# Designing a minibinder against a DUF5329 protein

The target was a DUF5329 domain-containing protein from Gammaproteobacteria.

Target sequence: MNKYLMISVMLLISFGARATDNLQQEVTHLLNFVKSSSCIFIRNGDEHSAKDAAKHIQRKYEHYEDDIQTAEQFIELSATKSTMSGDIYHVKCNGVKQTSQGWLTNELYRFRAQQENLQPSNAAG

Starting binder sequence: MPIPPEESRIVQRIERFLRRQAARLERRGFSKREIYRIQRRLLRRLRRRYGLSDDEYYYLVYVIIA

Predicted structure:
């Protein structure tokens, strides 16, 4: 009775491979989204360029990498708030200020929706 | 064998001191921005005094206080 074993193995392999590839792809996209933006990034009362914000987020990502298994965890641990003070990071784009966590989460969902539209399989059983 | 900076004994002592200092300054009415600037300046001094490696210093600055 090997079809249930093969299905389980295929599901585990697909899940693990997709999760790993999706995480790296999603983190890379989000870092590029920050870096290429024309926004001002606000942390600890100071304004920072997109390049500075991307470098800061990357350094936090490097330290938390073992604790990050999803892009949501990447955002929470690397781009949301000061570890010491809990000061919430903000971004201002075209005069509109919002939290960095909200801004990046919206882009993550937009990116995921875009990727689903590029995969022609319709999940038919 | 390099030790991750969060496992460094001197980094752990500095981090505990910074957490206590932030709490004291907050009770005295300092803003989060003021506390950050005090601690950033202190960390530059502690880097020289204790010879912190780049990994230790950047962890305290970018991961902990920023």
């Amino acid at each position: 009775m090997n079809k249930y074993l093969m299905i389980s193995v295929m599901l585990l392999i697909s899940f693990g491979a997709r999760a790993t590839d999706n995480l790296q792809q999603e983190v890379t996209h989000l870092l590029n989204f920050v870096k290429s933006s024309s926004c001002i990034f606000i942390r600890n009362g100071d304004e920072h360029s997109a390049k500075d914000a991307a470098k800061h987020i990357q350094r936090k990502y490097e330290h938390y990498e073992d604790d990050i298994q999803t892009a949501e965890q990447f955002i929470e641990l690397s781009a949301t708030k000061s570890t010491m003070s809990g000061d919430i990071y903000h971004v201002k784009c075209n005069g509109v200020k919002q939290t960095s966590q909200g801004w990046l989460t919206n882009e993550l969902y937009r990116f995921r929706a875009q990727q689903e539209n590029l995969q022609p399989s319709n999940a038919a059983g | 064998m390099p030790i991750p900076p969060e496992e460094s004994r001197i980094v752990q002592r500095i981090e505990r001191f910074l957490r206590r200092q932030a709490a004291r300054l907050e009770r005295r009415g300092f803003s989060k921005r003021e506390i950050y600037r005090i601690q950033r300046r202190l960390l530059r001094r502690l880097r020289r005094r204790y010879g912190l490696s780049d990994d230790e210093y950047y962890y305290l600055v970018y991961v902990i206080i920023a």

All structures and binding effects described here were computed, and none has been checked by experiment.

## The contacts around target Met84, Asp46 and His63

The first mutant changed binder Leu18 to Trp and Ile65 to Asn, and predicted binding was far weaker. Leu18 had grazed target Met84, while Ile65 had rested against it. Polar asparagine may have suited that methionine poorly, or tryptophan may have crowded it, but the mutant could not be placed reliably on the target.

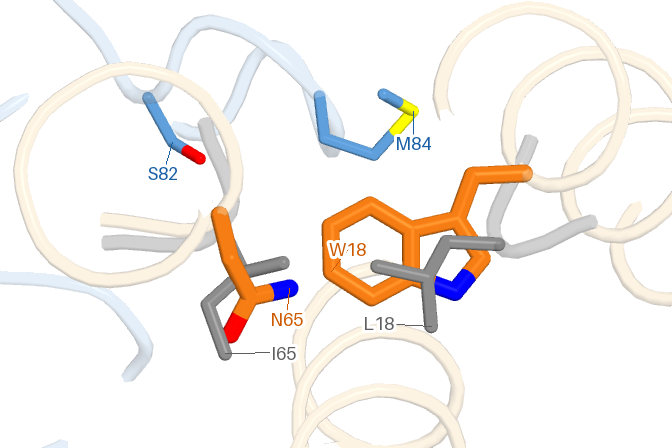
Ile65 to Asn and Leu18 to Trp near target Ser82 and Met84, with old side chains gray, new ones orange and target residues blue. These views use one predicted model apiece and draw its polar contacts as dashes; the text counts only contacts that most of the models share.

Changing Arg19 to Ala, Arg33 to Tyr and Tyr62 to Pro also left predicted binding much weaker than at the start. Arg19 had touched target Met84, Arg33 had formed a salt bridge with target Asp46, and Tyr62 had lain against target His56 and Arg59. Proline may have distorted the third helix, although no dependable complex emerged to show this.

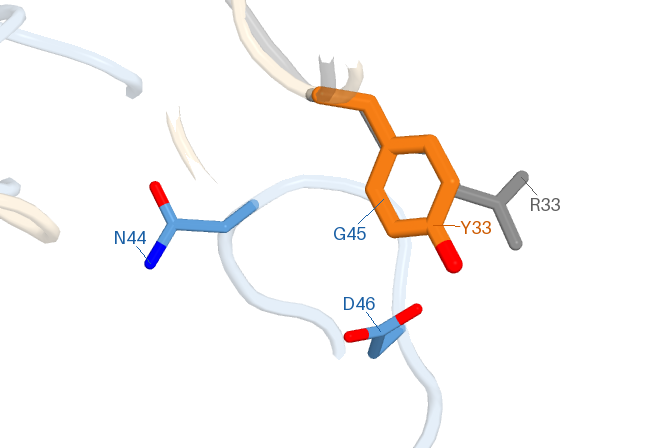
Arg33 to Tyr, overlaid on the earlier pose, beside target Asn44, Gly45 and Asp46.

With Lys32 to Phe and Val63 to Leu, predicted binding again weakened sharply. Lys32 had contacted target Ser85 and Asp87, and Val63 had nestled among target Lys60, His63 and Tyr64. Either larger side chain might have fitted badly, but the binder's placement was too uncertain to tell.

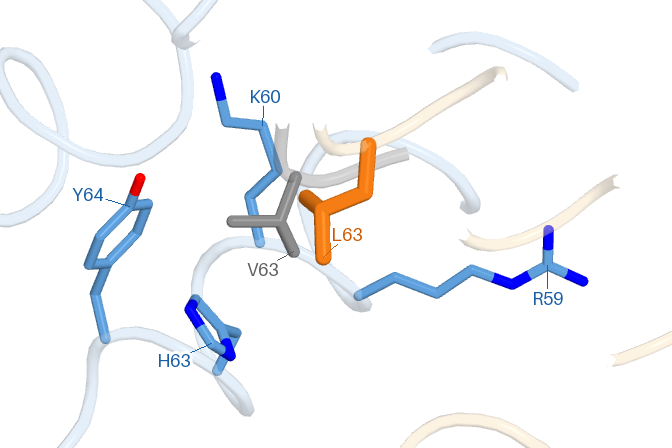
Val63 to Leu among target Arg59, Lys60, His63 and Tyr64.

Arg37 to His with Ile65 to Leu gave stronger predicted binding, and this mutant became the running best. In the second helix, His37 hydrogen-bonded to target Asp46 where arginine had made a salt bridge. Leu65 preserved the packing against target Met84 and the backbone hydrogen bond to target Ser82. Leucine's shape may have fitted better, but neither change was tested alone.

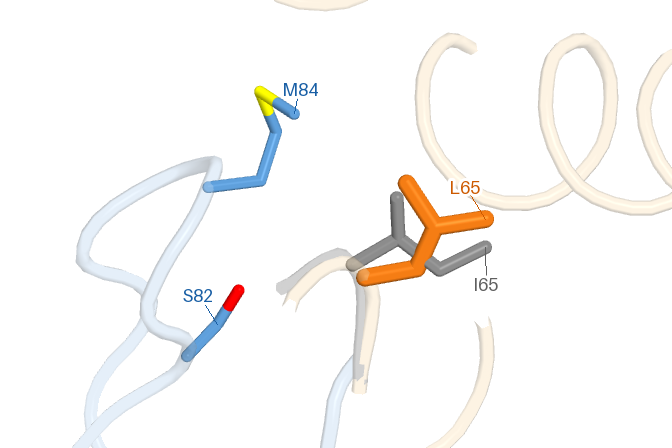
Ile65 to Leu beside target Ser82 and Met84.

## The binder's third helix and tail

The next mutant changed Tyr58 to Glu and Tyr62 to Ile. Predicted binding was stronger, and both were kept. Tyr58 had only brushed target Arg59, whereas Glu58 formed a salt bridge with it. Ile62 still lay against target His56 and Arg59, though without the backbone hydrogen bond to His56. Binder Glu6 also gained a hydrogen bond to target His63, and binder Arg33 a salt bridge to target Asp87. An acid plausibly complemented the basic target helix.

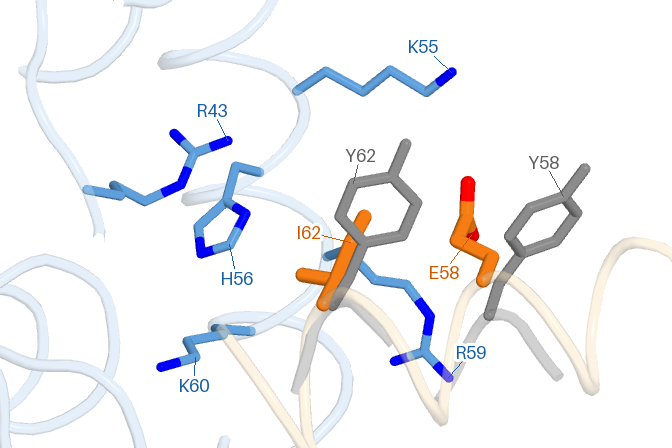
Tyr62 to Ile and Tyr58 to Glu near target Lys55, His56, Arg59 and Lys60.

Glu6 to Asp with Leu65 to Phe made predicted binding far weaker than that of the running best. The shorter Asp6 touched target His63 but no longer hydrogen-bonded to it. Phe65 made a backbone hydrogen bond to target Ser82 but lost the packing against target Met84, as did binder Ala22. The ring may have been too bulky there.

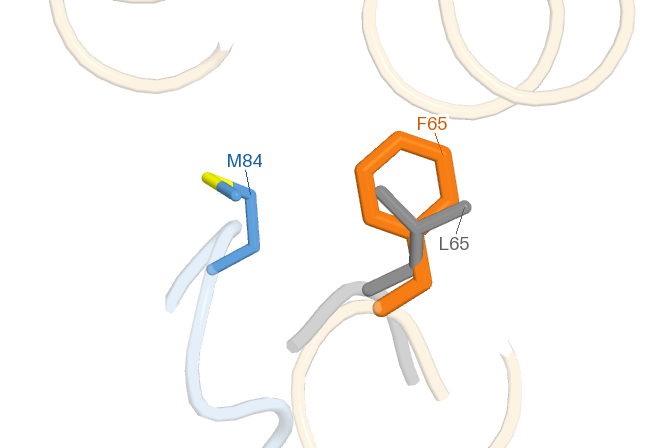
Leu65 to Phe beside target Met84.

Lys32 to Pro, Ile64 to Val and Ala66 to Gly together weakened predicted binding greatly. Pro32 stayed against target Ser85 but left Asp87, and Gly66 retained a backbone hydrogen bond to target Tyr89. Val64 lost the main-chain hydrogen bond to target Met84, while binder Glu6 parted from target His63. These scattered losses suggested that the binder had shifted.

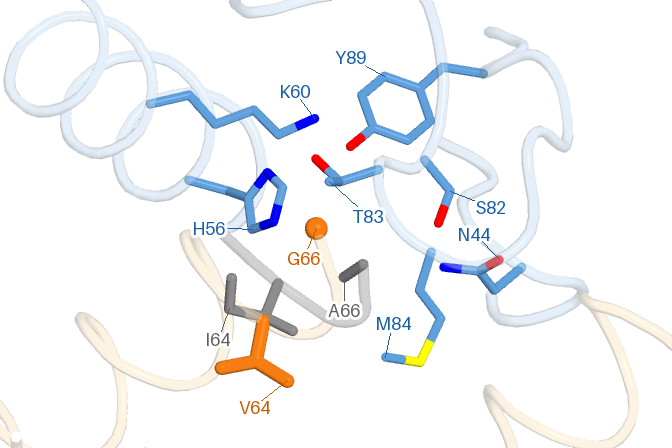
Ala66 to Gly and Ile64 to Val near target Ser82, Thr83, Met84 and Tyr89.

When Tyr59 was changed to Asn and Ile62 to Arg, predicted binding was much weaker. Asn59 replaced packing against target His63 with a hydrogen bond, and binder Glu6 lost its hold on that histidine. Arg62 traded packing against target His56 for a backbone hydrogen bond and remained beside target Arg59, where its positive charge may have been unwelcome.

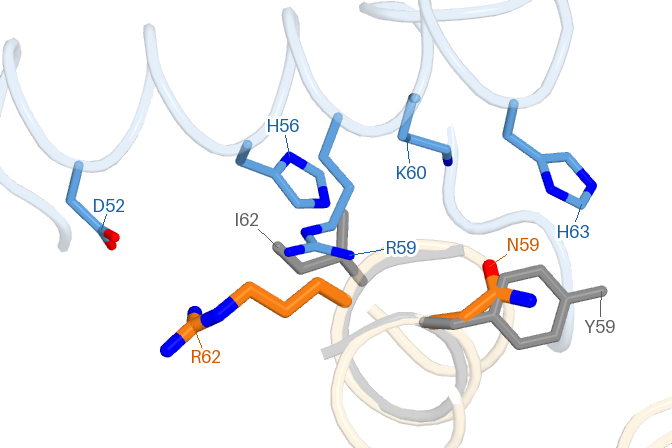
Ile62 to Arg and Tyr59 to Asn near target His56, Arg59 and His63.

## The target loops bearing Met84 and Asn44

The single change Gln39 to Asn strengthened predicted binding and was carried forward. Both side chains only skimmed target Met84, so the direct contacts did not explain the gain. Binder Leu18 now met target Met84, and binder His37 met target Asn44, perhaps because the shorter amide let the helices settle differently.

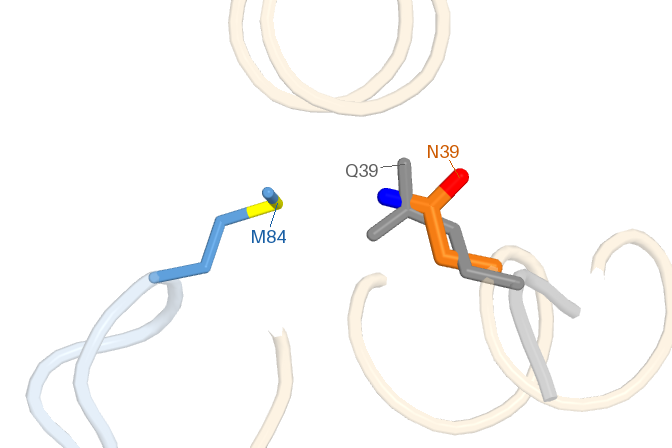
Gln39 to Asn near target Met84.

Leu65 to Lys, also made alone, gave far weaker predicted binding. Leucine had rested on target Met84, and with lysine no trustworthy bound arrangement was found. A charged group was probably a poor partner for the nonpolar methionine, consistent with the earlier mutant containing Asn65.

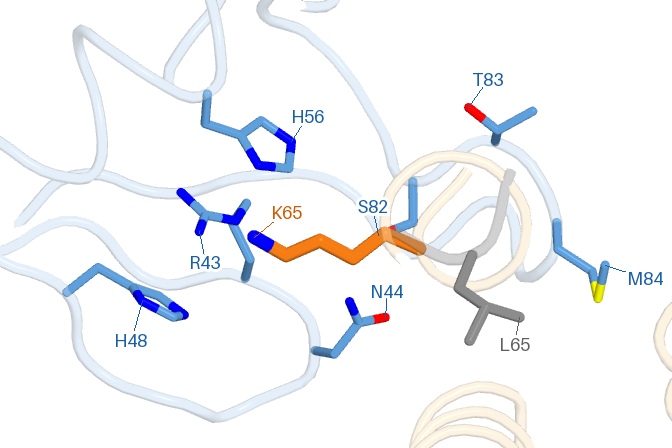
Leu65 to Lys, overlaid on the earlier pose, near target Arg43, Ser82 and Met84.

Pairing Lys32 to Pro with Ala66 to Gly left predicted binding about the same, so the running best stood. Pro32 again gave up target Asp87. The backbone at binder position 66 kept its hydrogen bond to target Ser82 and exchanged those to Lys60, Thr83 and Tyr89 for one to Asn44. This tolerance cast suspicion on Val64 in the earlier triple mutant, although that mutant had also lacked Asn39.

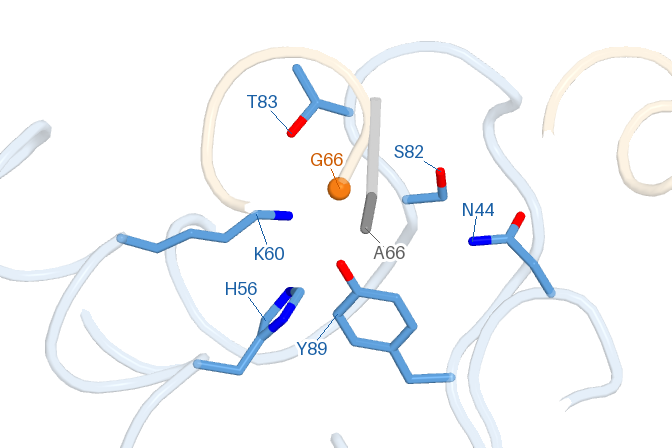
Ala66 to Gly near target Asn44, Lys60, Ser82, Thr83 and Tyr89.

A mutant combining Tyr36 to Thr, Tyr59 to Gln and Ala66 to Asp was predicted to bind much more weakly. The small Thr36 scarcely reached target Asn44, against which tyrosine had lain. Gln59 still touched target His63, but binder Glu6 lost its links to target Arg59 and His63. A new salt bridge between Asp66 and target Arg43 evidently did not compensate.

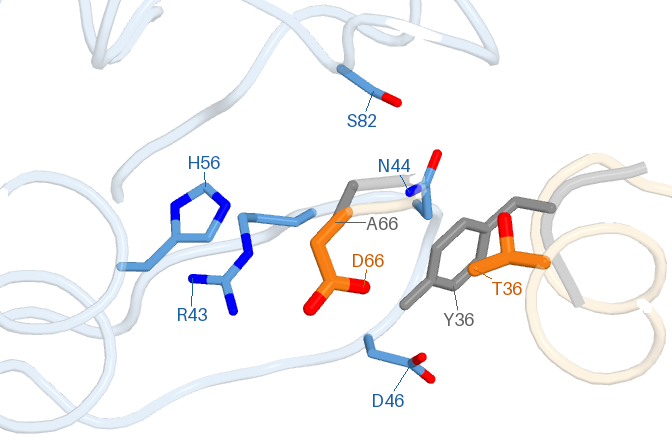
Ala66 to Asp and Tyr36 to Thr near target Arg43 and Asn44.

## The binder's first two helices and chain ends

Changing Gln21 to Asn, Lys32 to Pro and Arg33 to Glu resulted in weaker predicted binding. Neither residue at binder position 21 had a lasting target contact, and Pro32 here touched both target Ser85 and Asp87. Glu33 remained against target Asn44 and Gly45 but lost arginine's salt bridge to Asp87. That loss may have outweighed the removal of a positive charge near target Lys97.

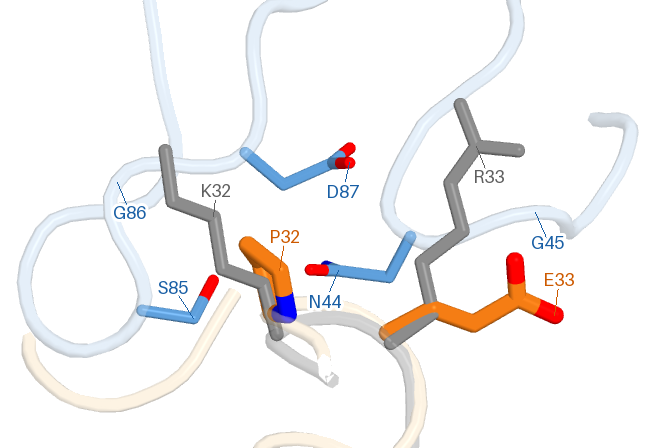
Arg33 to Glu and Lys32 to Pro near target Asn44, Gly45, Ser85 and Asp87.

On its own, Lys32 to Pro left predicted binding essentially unchanged, and the running best was retained. Proline touched target Ser85 but not Asp87, so lysine's contact with that aspartate appeared dispensable. This made Glu33 the likelier cause of the preceding decline.

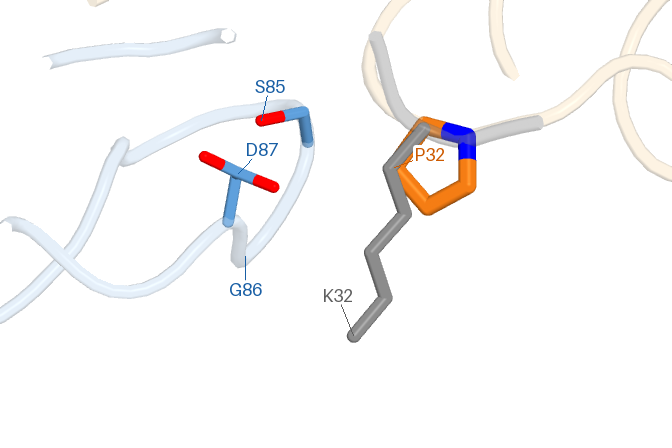
Lys32 to Pro beside target Ser85, Gly86 and Asp87.

After Pro5 to Glu and Arg19 to Ser, predicted binding was weaker. Binder position 5 merely exchanged a glancing contact with target Arg59 for one with His63, but neighboring Glu6 lost its bonds to both. Ser19 hardly reached target Met84, which arginine had leaned on. Either a looser N-terminal loop or serine's low helix propensity could have contributed.

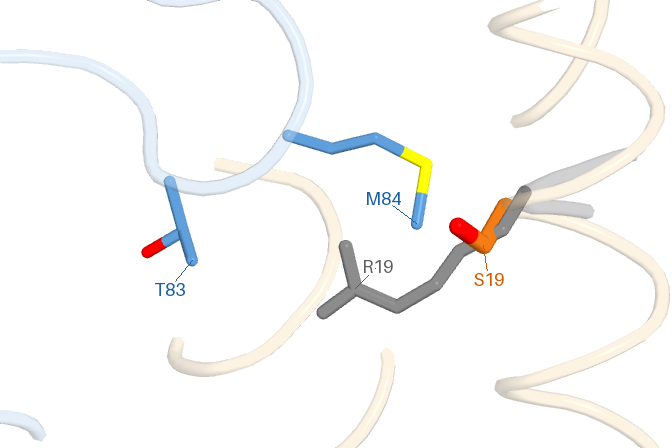
Arg19 to Ser near target Thr83 and Met84.

Arg19 to Ile, Lys32 to Pro and Ala66 to Gly produced stronger predicted binding, and all were kept. The latter pair had been neutral together, so Ile19 made the difference in this setting. Its contacts did not show why: unlike arginine, it had no persistent contact with target Met84, and it may instead have affected the binder's own packing. Pro32 rested on target Ser85, and the Gly66 backbone bonded to target Ser82 and Tyr89. Binder His37 and Leu65 gained hydrogen bonds to target Asn44 and Ser82, respectively, while binder Ile64 lost its bond to target Met84.

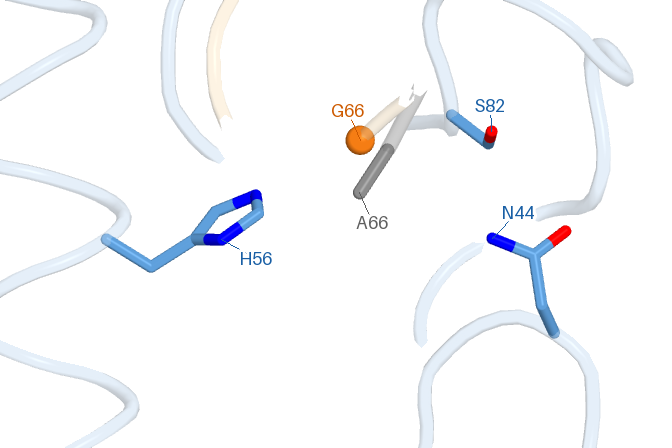
Ala66 to Gly near target Asn44, His56 and Ser82.

## The whole interface

That last mutant was the best overall, with far stronger predicted binding than the starting design. It had acquired Ile19, Pro32, His37, Asn39, Glu58, Ile62, Leu65 and Gly66.

Final binder sequence: MPIPPEESRIVQRIERFLIRQAARLERRGFSPREIYHINRRLLRRLRRRYGLSDDEYEYLVIVILG

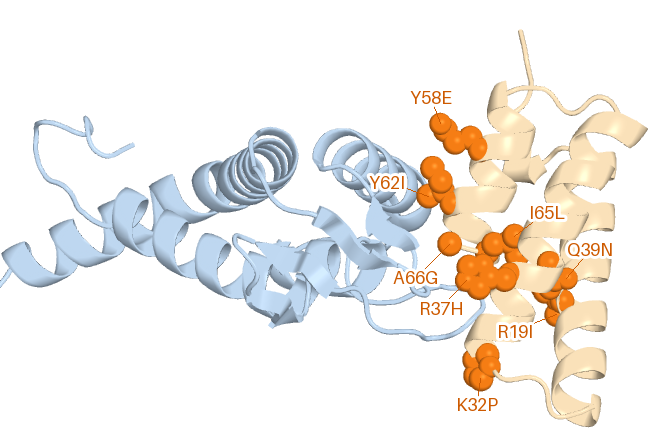
The final complex, with the target pale blue, the binder pale orange and side chains that differ from the start as orange spheres.

The predictions favored a nonpolar surface around target Met84, supplied by binder Ala22, Ile35 and Leu65, with the binder's C-terminal backbone hydrogen-bonded to the same loop. Along the basic target helix, they favored aliphatic Ile62 and Val63, aromatic Tyr59 and nearby acids. In the final model, binder Glu58 paired with target Lys55, and binder Glu6 with target Arg59 and His63. On the second helix, they favored a positive Arg33 facing target Asp87, with Tyr36 and His37 against target Asn44.

The clearest thing to avoid was lysine at binder position 65. Combined changes also argued, less directly, against asparagine or phenylalanine there, proline or arginine at 62, an acid at 33, valine at 64, and anything that pulled Glu6 away from the target helix.